Stepwise mutation of a minibinder against Spore-associated protein A

The starting design is a helical minibinder of 64 residues, and the model cannot place it on its target with any confidence. That target is Spore-associated protein A from Actinoplanes, or possibly one domain of it. All structures and binding effects described here are computed predictions, not measurements.

Target sequence: MAAAAAIATVVVDVAPASAGAYGCAGVAVDSDTITRGGRTLGWLTFYWDSASGDNCAVMVKNGDVLPGRVPMQVAIHQAEAPYRTVQDPGNYTWYAGPVKVDGRNKCVWANGHIDGVGGVIDDHCG

Starting design: MTPKEKIKAYFEKAKKSKNPKKVLKKLKRVIFNYLFEVALNMYDEERDELYHLWYKTYKEFKKR

Backbone model:
């Protein structure tokens, strides 16, 4: 690999470095940018990892706008039976999550909030 | 009022709105803060049902 067997793993599917830093594996396939008054508070990002078959979500805080510890939550849900939900509510400095559920042959969606403002990821089926 | 009834009430209020995009943004914020507070005190199955009711309602509203 050109210094870069990692380059051969193909950057095409990798979300911003936040995926590795926040415990979600795979490829970022959707996001919801959480705003208030024209300012970005954070990002709710949704991943698919073909190796594990998991969907994963994380809520990342924009520390430039929201310094310190603030109320944050991320949750991930199977949209069909068995309707499993995993959530991570708390007061965080950096991020909430990761949260994961089996997404193989299932529709999965996610939601969250940061500093009182909510976000949602519409279901992804796969 | 039960959490399920409260979700339904928010949806009915939103259906009467003249500005659906603004209502969707408000609905996200209001409902999520409410669900966050309530879900912390629920058994897993009850919480999962509540989130799925909300999501189904949101999806139906979003189609409008």
């Amino acid at each position: 690999m050109a210094a870069a067997a990692a380059i051969a793993t193909v950057v095409v599917d990798v979300a911003p470095a936040s995926a590795g830093a926040y415990g979600c594996a795979g490829v970022a396939v959707d996001s919801d940018t959480i705003t208030r008054g024209g300012r970005t508070l954070g990002w709710l990002t949704f991943y698919w990892d073909s190796a594990s078959g998991d969907n994963c979500a994380v809520m990342v805080k924009n520390g430039d706008v929201l310094p310190g510890r603030v109320p944050m939550q991320v949750a991930i849900h199977q949209a069909e039976a068995p309707y499993r939900t995993v959530q991570d509510p708390g007061n965080y400095t950096w991020y909430a999550g990761p949260v994961k559920v089996d997404g193989r042959n299932k529709c999965v969606w996610a939601n969250g909030h940061i500093d009182g403002v909510g976000g949602v990821i519409d279901d992804h089926c796969g | 009022m039960t959490p399920k009834e409260k979700i339904k009430a928010y949806f009915e209020k939103a259906k009467k709105s003249k500005n659906p995009k603004k209502v969707l943004k408000k609905l996200k914020r209001v409902i999520f803060n409410y669900l966050f507070e309530v879900a912390l005190n629920m058994y897993d199955e009850e919480r999962d049902e509540l989130y799925h009711l909300w999501y189904k309602t949101y999806k139906e509203f979003k189609k409008r």

Each step mutates the working design, meaning the best one so far, and is judged against it. Mutated positions always belong to the binder.

Step 1 changes K to F at position 28, in the second helix, and predicted binding is essentially unchanged. The aromatic ring that replaces the positive charge finds no lasting contact with the target. The mutation is not kept.

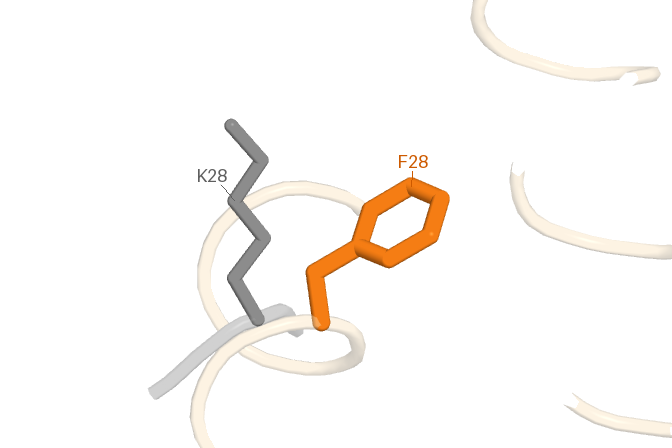
K to F at position 28, with the old binder laid onto the new pose and no target residue near enough to draw; in the close-ups the old side chain is gray, the new one orange and target residues blue. Here and below, any dashes link polar atoms that lie close in one sampled model; the text goes by what most predictions agree on, which may be fewer bonds.

Step 2 changes A to Q at position 39, farther along the same helix, and the variant performs about the same in silico. Glutamine adds length and hydrogen-bonding groups, but the binder's placement stays uncertain, and A39 remains.

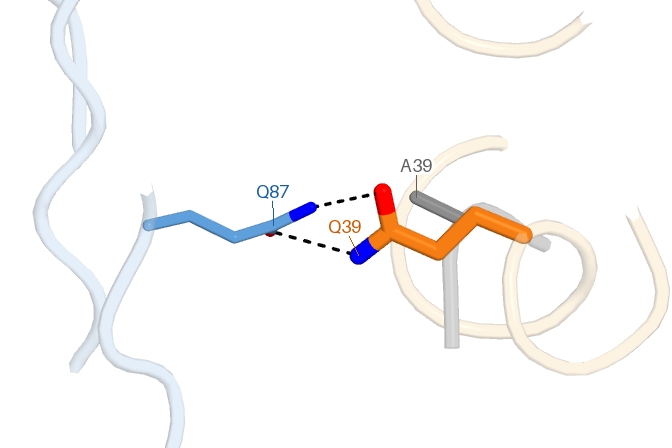
A to Q at position 39, shown with target Q87.

Step 3 pairs F to L at position 32, in the second helix, with Y to R at position 51, in the third. The result is inferior by the score. Two aromatic rings are removed and a positive charge is added, but neither design docks reliably, so contacts cannot explain the decline.

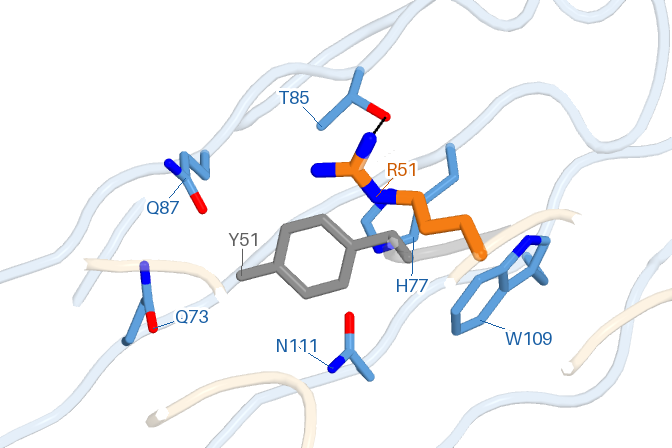
Y to R at position 51, shown with target residues including H77, T85, Q87 and W109.

Step 4 combines F to A at position 32 with Y to Q at position 55, in the third helix, and is predicted to diminish binding. Both mutations give up aromatic surface, which may be the cost, although the complex remains too uncertain to show it.

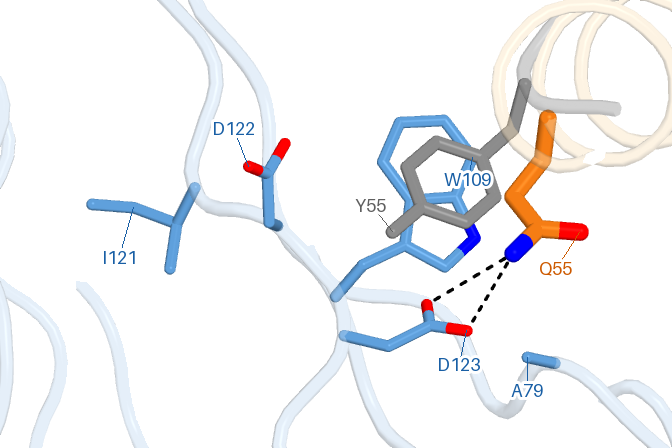
Y to Q at position 55, shown with target A79, W109, I121, D122 and D123.

Step 5 makes a single mutation, Y to K at position 55, and the design is less likely to bind, by the model. There is still no dependable pose, but here the loss belongs to one position: a flexible, charged chain serves less well than tyrosine.

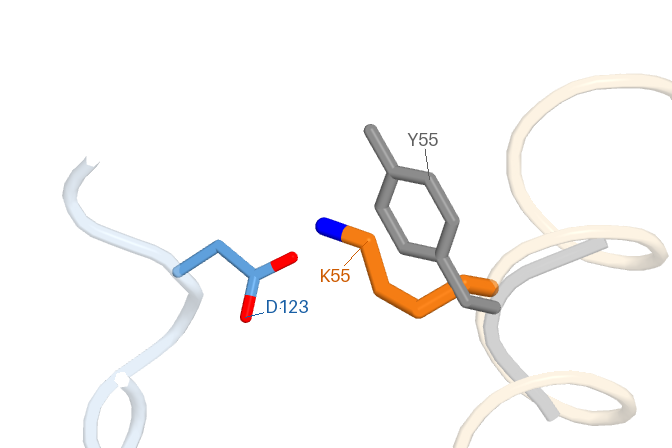
Y to K at position 55, shown with target D123 and the old binder laid onto the new pose.

Step 6 changes Y to H at position 55, which leaves predicted binding about level. Histidine retains a flat ring that can form hydrogen bonds, perhaps why it is tolerated where lysine is not. The binder is still not reliably placed, and Y55 stays.

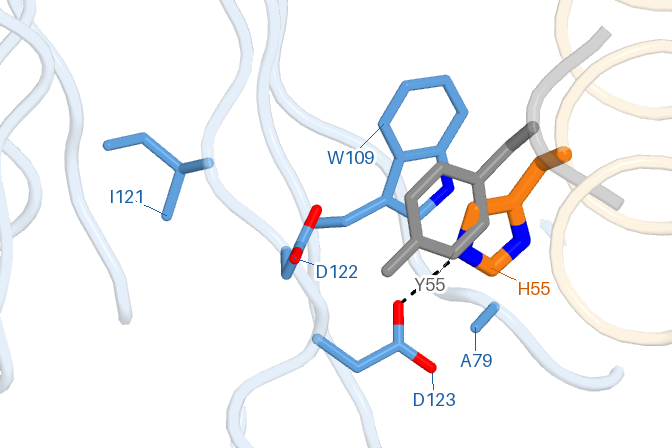
Y to H at position 55, shown with target A79, W109, I121, D122 and D123.

Step 7 introduces F to E at position 32 and K to L at position 62, near the end of the third helix. This variant underperforms in silico. One site trades a hydrophobic side chain for a charge and the other does the reverse, and no trustworthy contacts are available to separate their effects.

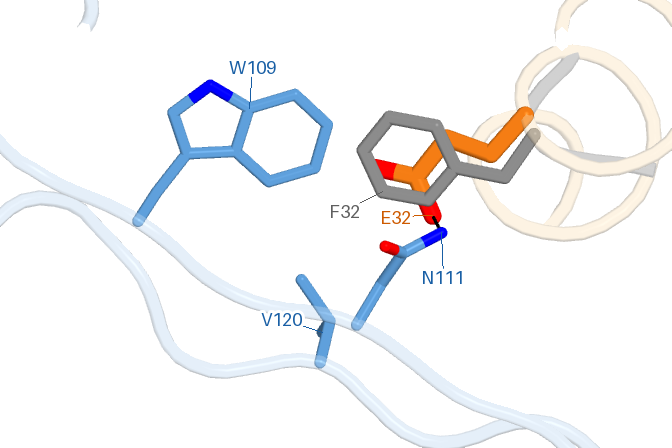
F to E at position 32, shown with target W109, N111 and V120 and the old binder laid onto the new pose.

Step 8 joins F to Y at position 32 with Y to S at position 55, and the product is expected to be a weaker binder. The first mutation adds a hydroxyl and the second removes a ring. With the pose unresolved, either could be responsible, and the starting sequence remains the working design.

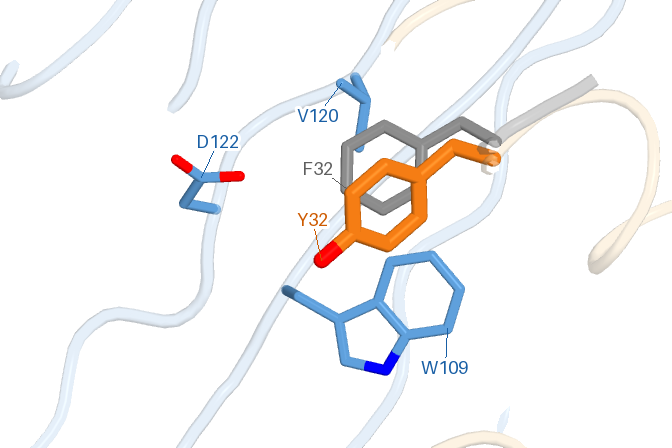
F to Y at position 32, shown with target W109, V120 and D122.

Step 9 makes A to T at position 39 and W to F at position 54, in the third helix, and is predicted to boost binding greatly. The binder now takes a defined position, with its second and third helices against a set of target strands and adjoining loops. T39 forms a hydrogen bond with target Q87, and F54 rests against target W109. A short polar side chain may reach Q87 more neatly than the glutamine of step 2 could, and the smaller ring may fit beside W109 more easily than tryptophan. Neither mutation is tested alone, so the gain belongs to the pair, and both enter the working design.

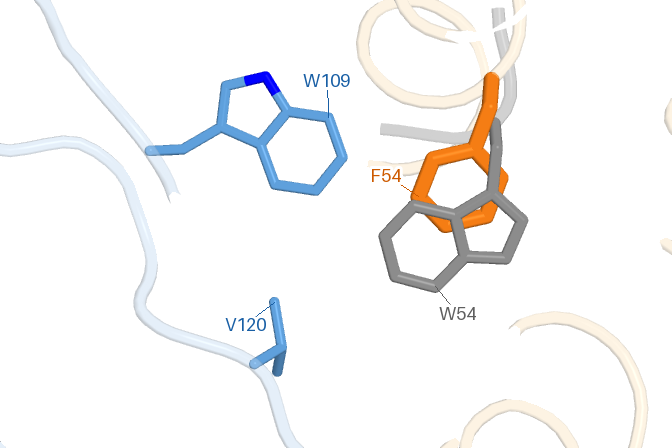
W to F at position 54, shown with target W109 and V120.

Step 10 changes N to V at position 33, in the second helix, and Y to R at position 55. The design is inferior by the score. V33 keeps the contact that N33 has with target H113 and adds target G116. Before mutation, Y55 lies against target A79, W109 and D123 and hydrogen-bonds to both the side chain and the backbone of D123. R55 still touches A79 and W109, but has a salt bridge to D123 in place of those bonds. Elsewhere, binder F32 loses target N111, and binder Y58 gains contact with target V120 while losing a hydrogen bond to target D122. The salt bridge may be a poor exchange for tyrosine's interactions, though V33 could also contribute. Neither mutation is retained.

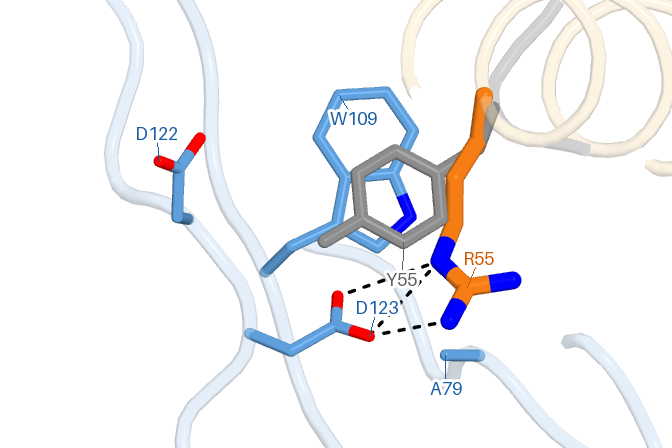
Y to R at position 55, shown with target A79, W109, D122 and D123.

Step 11 changes Y to V at position 55 alone, and the design is far less likely to bind, by the model. The defined pose disappears. Valine is short and nonpolar, so it presumably can neither cover target A79 and W109 nor bond to D123.

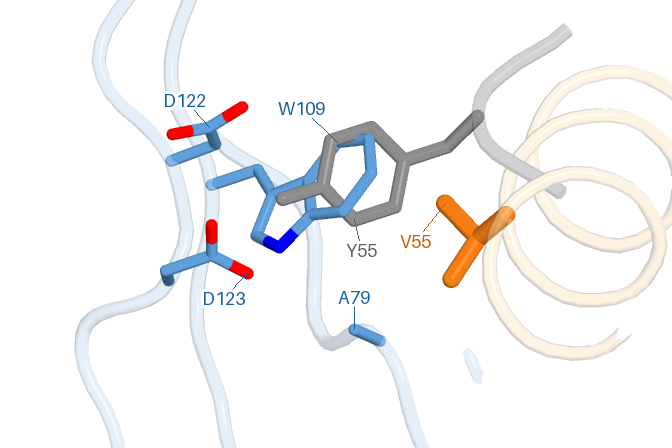
Y to V at position 55, shown with target A79, W109, D122 and D123.

Step 12 combines F to L at position 32 with Y to M at position 55, and underperforms badly in silico. In the working design F32 sits against target N111, G118, G119 and V120, where the glycines leave backbone accessible to a flat ring. Both replacements are hydrophobic, yet the binder no longer docks convincingly. Hydrophobicity alone appears insufficient for at least one of these sites.

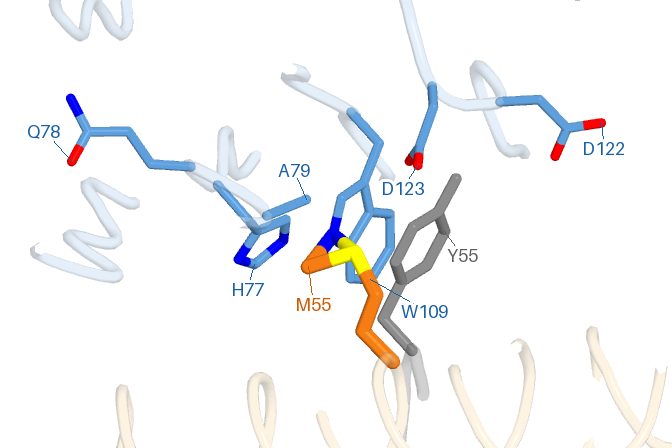
Y to M at position 55, shown with target residues including A79, W109 and D123.

Step 13 makes R to P at position 29, in the second helix, and R to N at position 47, in the third. The variant is expected to be a much weaker binder. R29 only grazes target G116 and V117, whereas R47 lies along target T85 and hydrogen-bonds to its backbone. After mutation the pose is lost. Proline may distort the helix, and asparagine may be too short to reach T85, but the step cannot distinguish these explanations.

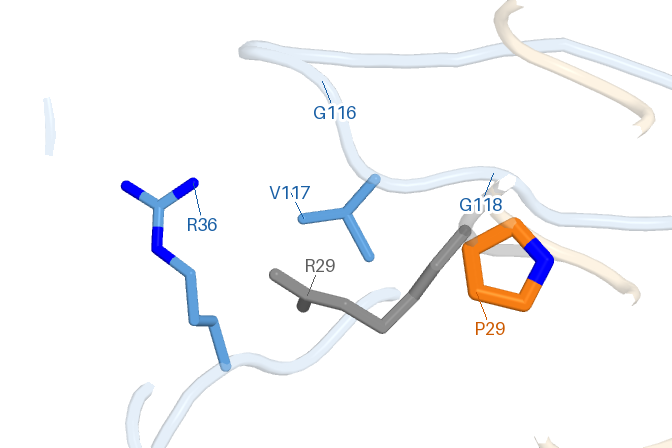
R to P at position 29, shown with target R36, G116, V117 and G118.

Step 14 changes Y to W at position 51 and is predicted to boost binding. Tyrosine here contacts target H77, T85 and W109 and hydrogen-bonds to target Q87. Tryptophan preserves all of these and extends to target N111, while binder F32 gives up its contact with target G119. The larger ring probably covers this strand surface more fully, and its NH can act as a donor in place of the hydroxyl. W51 is carried forward.

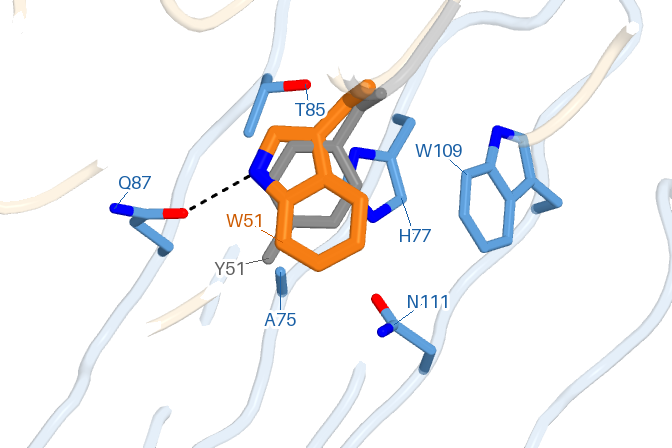
Y to W at position 51, shown with target A75, H77, T85, Q87, W109 and N111.

Step 15 pairs F to H at position 36, in the second helix, with R to K at position 47, and the design is less likely to bind, by the model. F36 covers target Q73, V74, A75, N111, G112 and H113. H36 gains hydrogen bonds to Q73 and N111 but no longer packs against N111 or G112. K47 still touches target T85, but lacks arginine's bond to the T85 backbone and its contact with Q87. The new hydrogen bonds apparently do not repay the combined losses, and F36 and R47 stay.

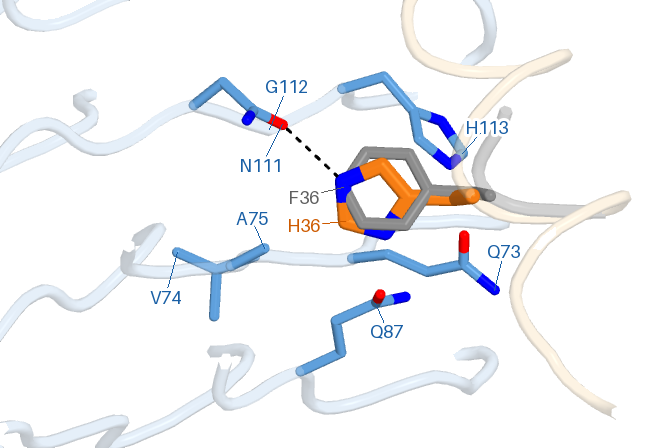
F to H at position 36, shown with target residues including Q73, V74, A75, N111 and H113.

Step 16 introduces F to M at position 54 and K to V at position 62, and is predicted to diminish binding. M54 meets target W109 as F54 does, though without a ring. K62 forms a salt bridge with target D122, whereas V62 has no persistent partner. The lost charge pair is the more visible cause, but a poorer fit of methionine cannot be excluded. Both mutations are dropped.

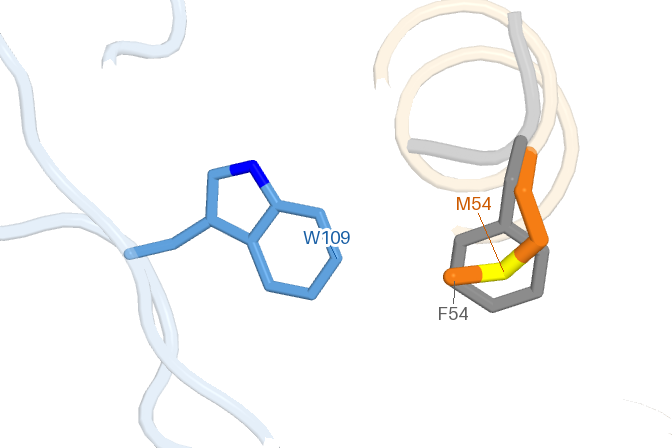
F to M at position 54, shown with target W109.

Step 17 makes F to Y at position 32 and K to Y at position 59, in the third helix, and the result is far inferior by the score. Beforehand, F32 contacts target N111 and V120, and K59 forms a salt bridge with target D123. The variant has no reliable placement. The added hydroxyl at position 32 may be hard to accommodate, and Y59 cannot supply a positive charge, so either mutation could account for the loss.

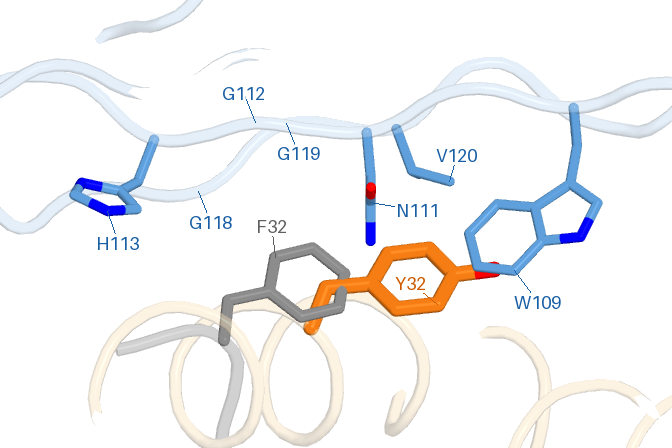
F to Y at position 32, shown with target residues including N111, H113, G118, G119 and V120.

Step 18 changes R to N at position 29 and N to A at position 33, and the variant outperforms the working design in silico. R29 only brushes target H113, G116 and G118. N29 settles against target G116 and V117, hydrogen-bonds to the backbone of G118, and bonds to H113 through its own backbone. A33 keeps the contact with H113, which binder F32 now also reaches, while binder K28 loses its contact with G118. Smaller side chains plausibly let the helix approach this part of the target more closely, though the individual contributions are unknown. Both mutations are kept.

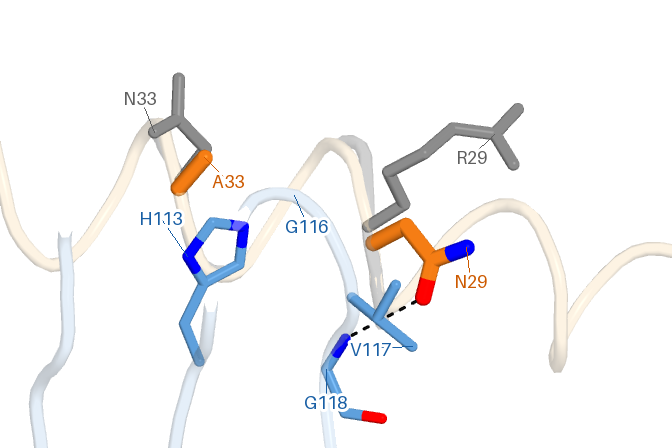
R to N at position 29 and N to A at position 33, shown with target H113, G116, V117 and G118.

The design from step 18 is the best overall. It differs from the start by N29, A33, T39, W51 and F54, has a confidently modelled interface, and is expected to be a much stronger binder.

Final design: MTPKEKIKAYFEKAKKSKNPKKVLKKLKNVIFAYLFEVTLNMYDEERDELWHLFYKTYKEFKKR

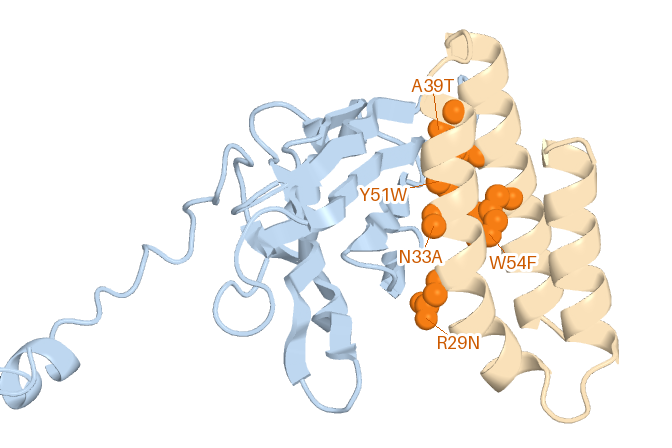
The whole final complex, with the target pale blue, the binder pale orange and side chains that differ from the start as orange spheres.

For this target, the predictions favor two helices that lay aromatic side chains across its strands. The best-supported choices are tryptophan at binder position 51, which spans target H77, T85, W109 and N111 and bonds to Q87, and tyrosine at 55, which combines packing on target A79 and W109 with hydrogen bonds to D123. Phenylalanine is favored at 32 near target N111 and V120, at 36 over target Q73 to A75, and at 54 against target W109, although these preferences come from paired mutations.

Around that core, with the same caveat, the predictions favor compact residues: asparagine at 29 and alanine at 33 beside target H113 to G118, and threonine at 39 for target Q87. They also favor arginine at 47 for the backbone of target T85, and lysines at 59 and 62 opposite target D123 and D122. Binder L40, D48, H52 and Y58 complete the interface but are untested. The predictions argue against non-aromatic residues at 55 and, less directly, against replacing F32 or F36, putting proline at 29, shortening R47 or removing the charges that face the two aspartates.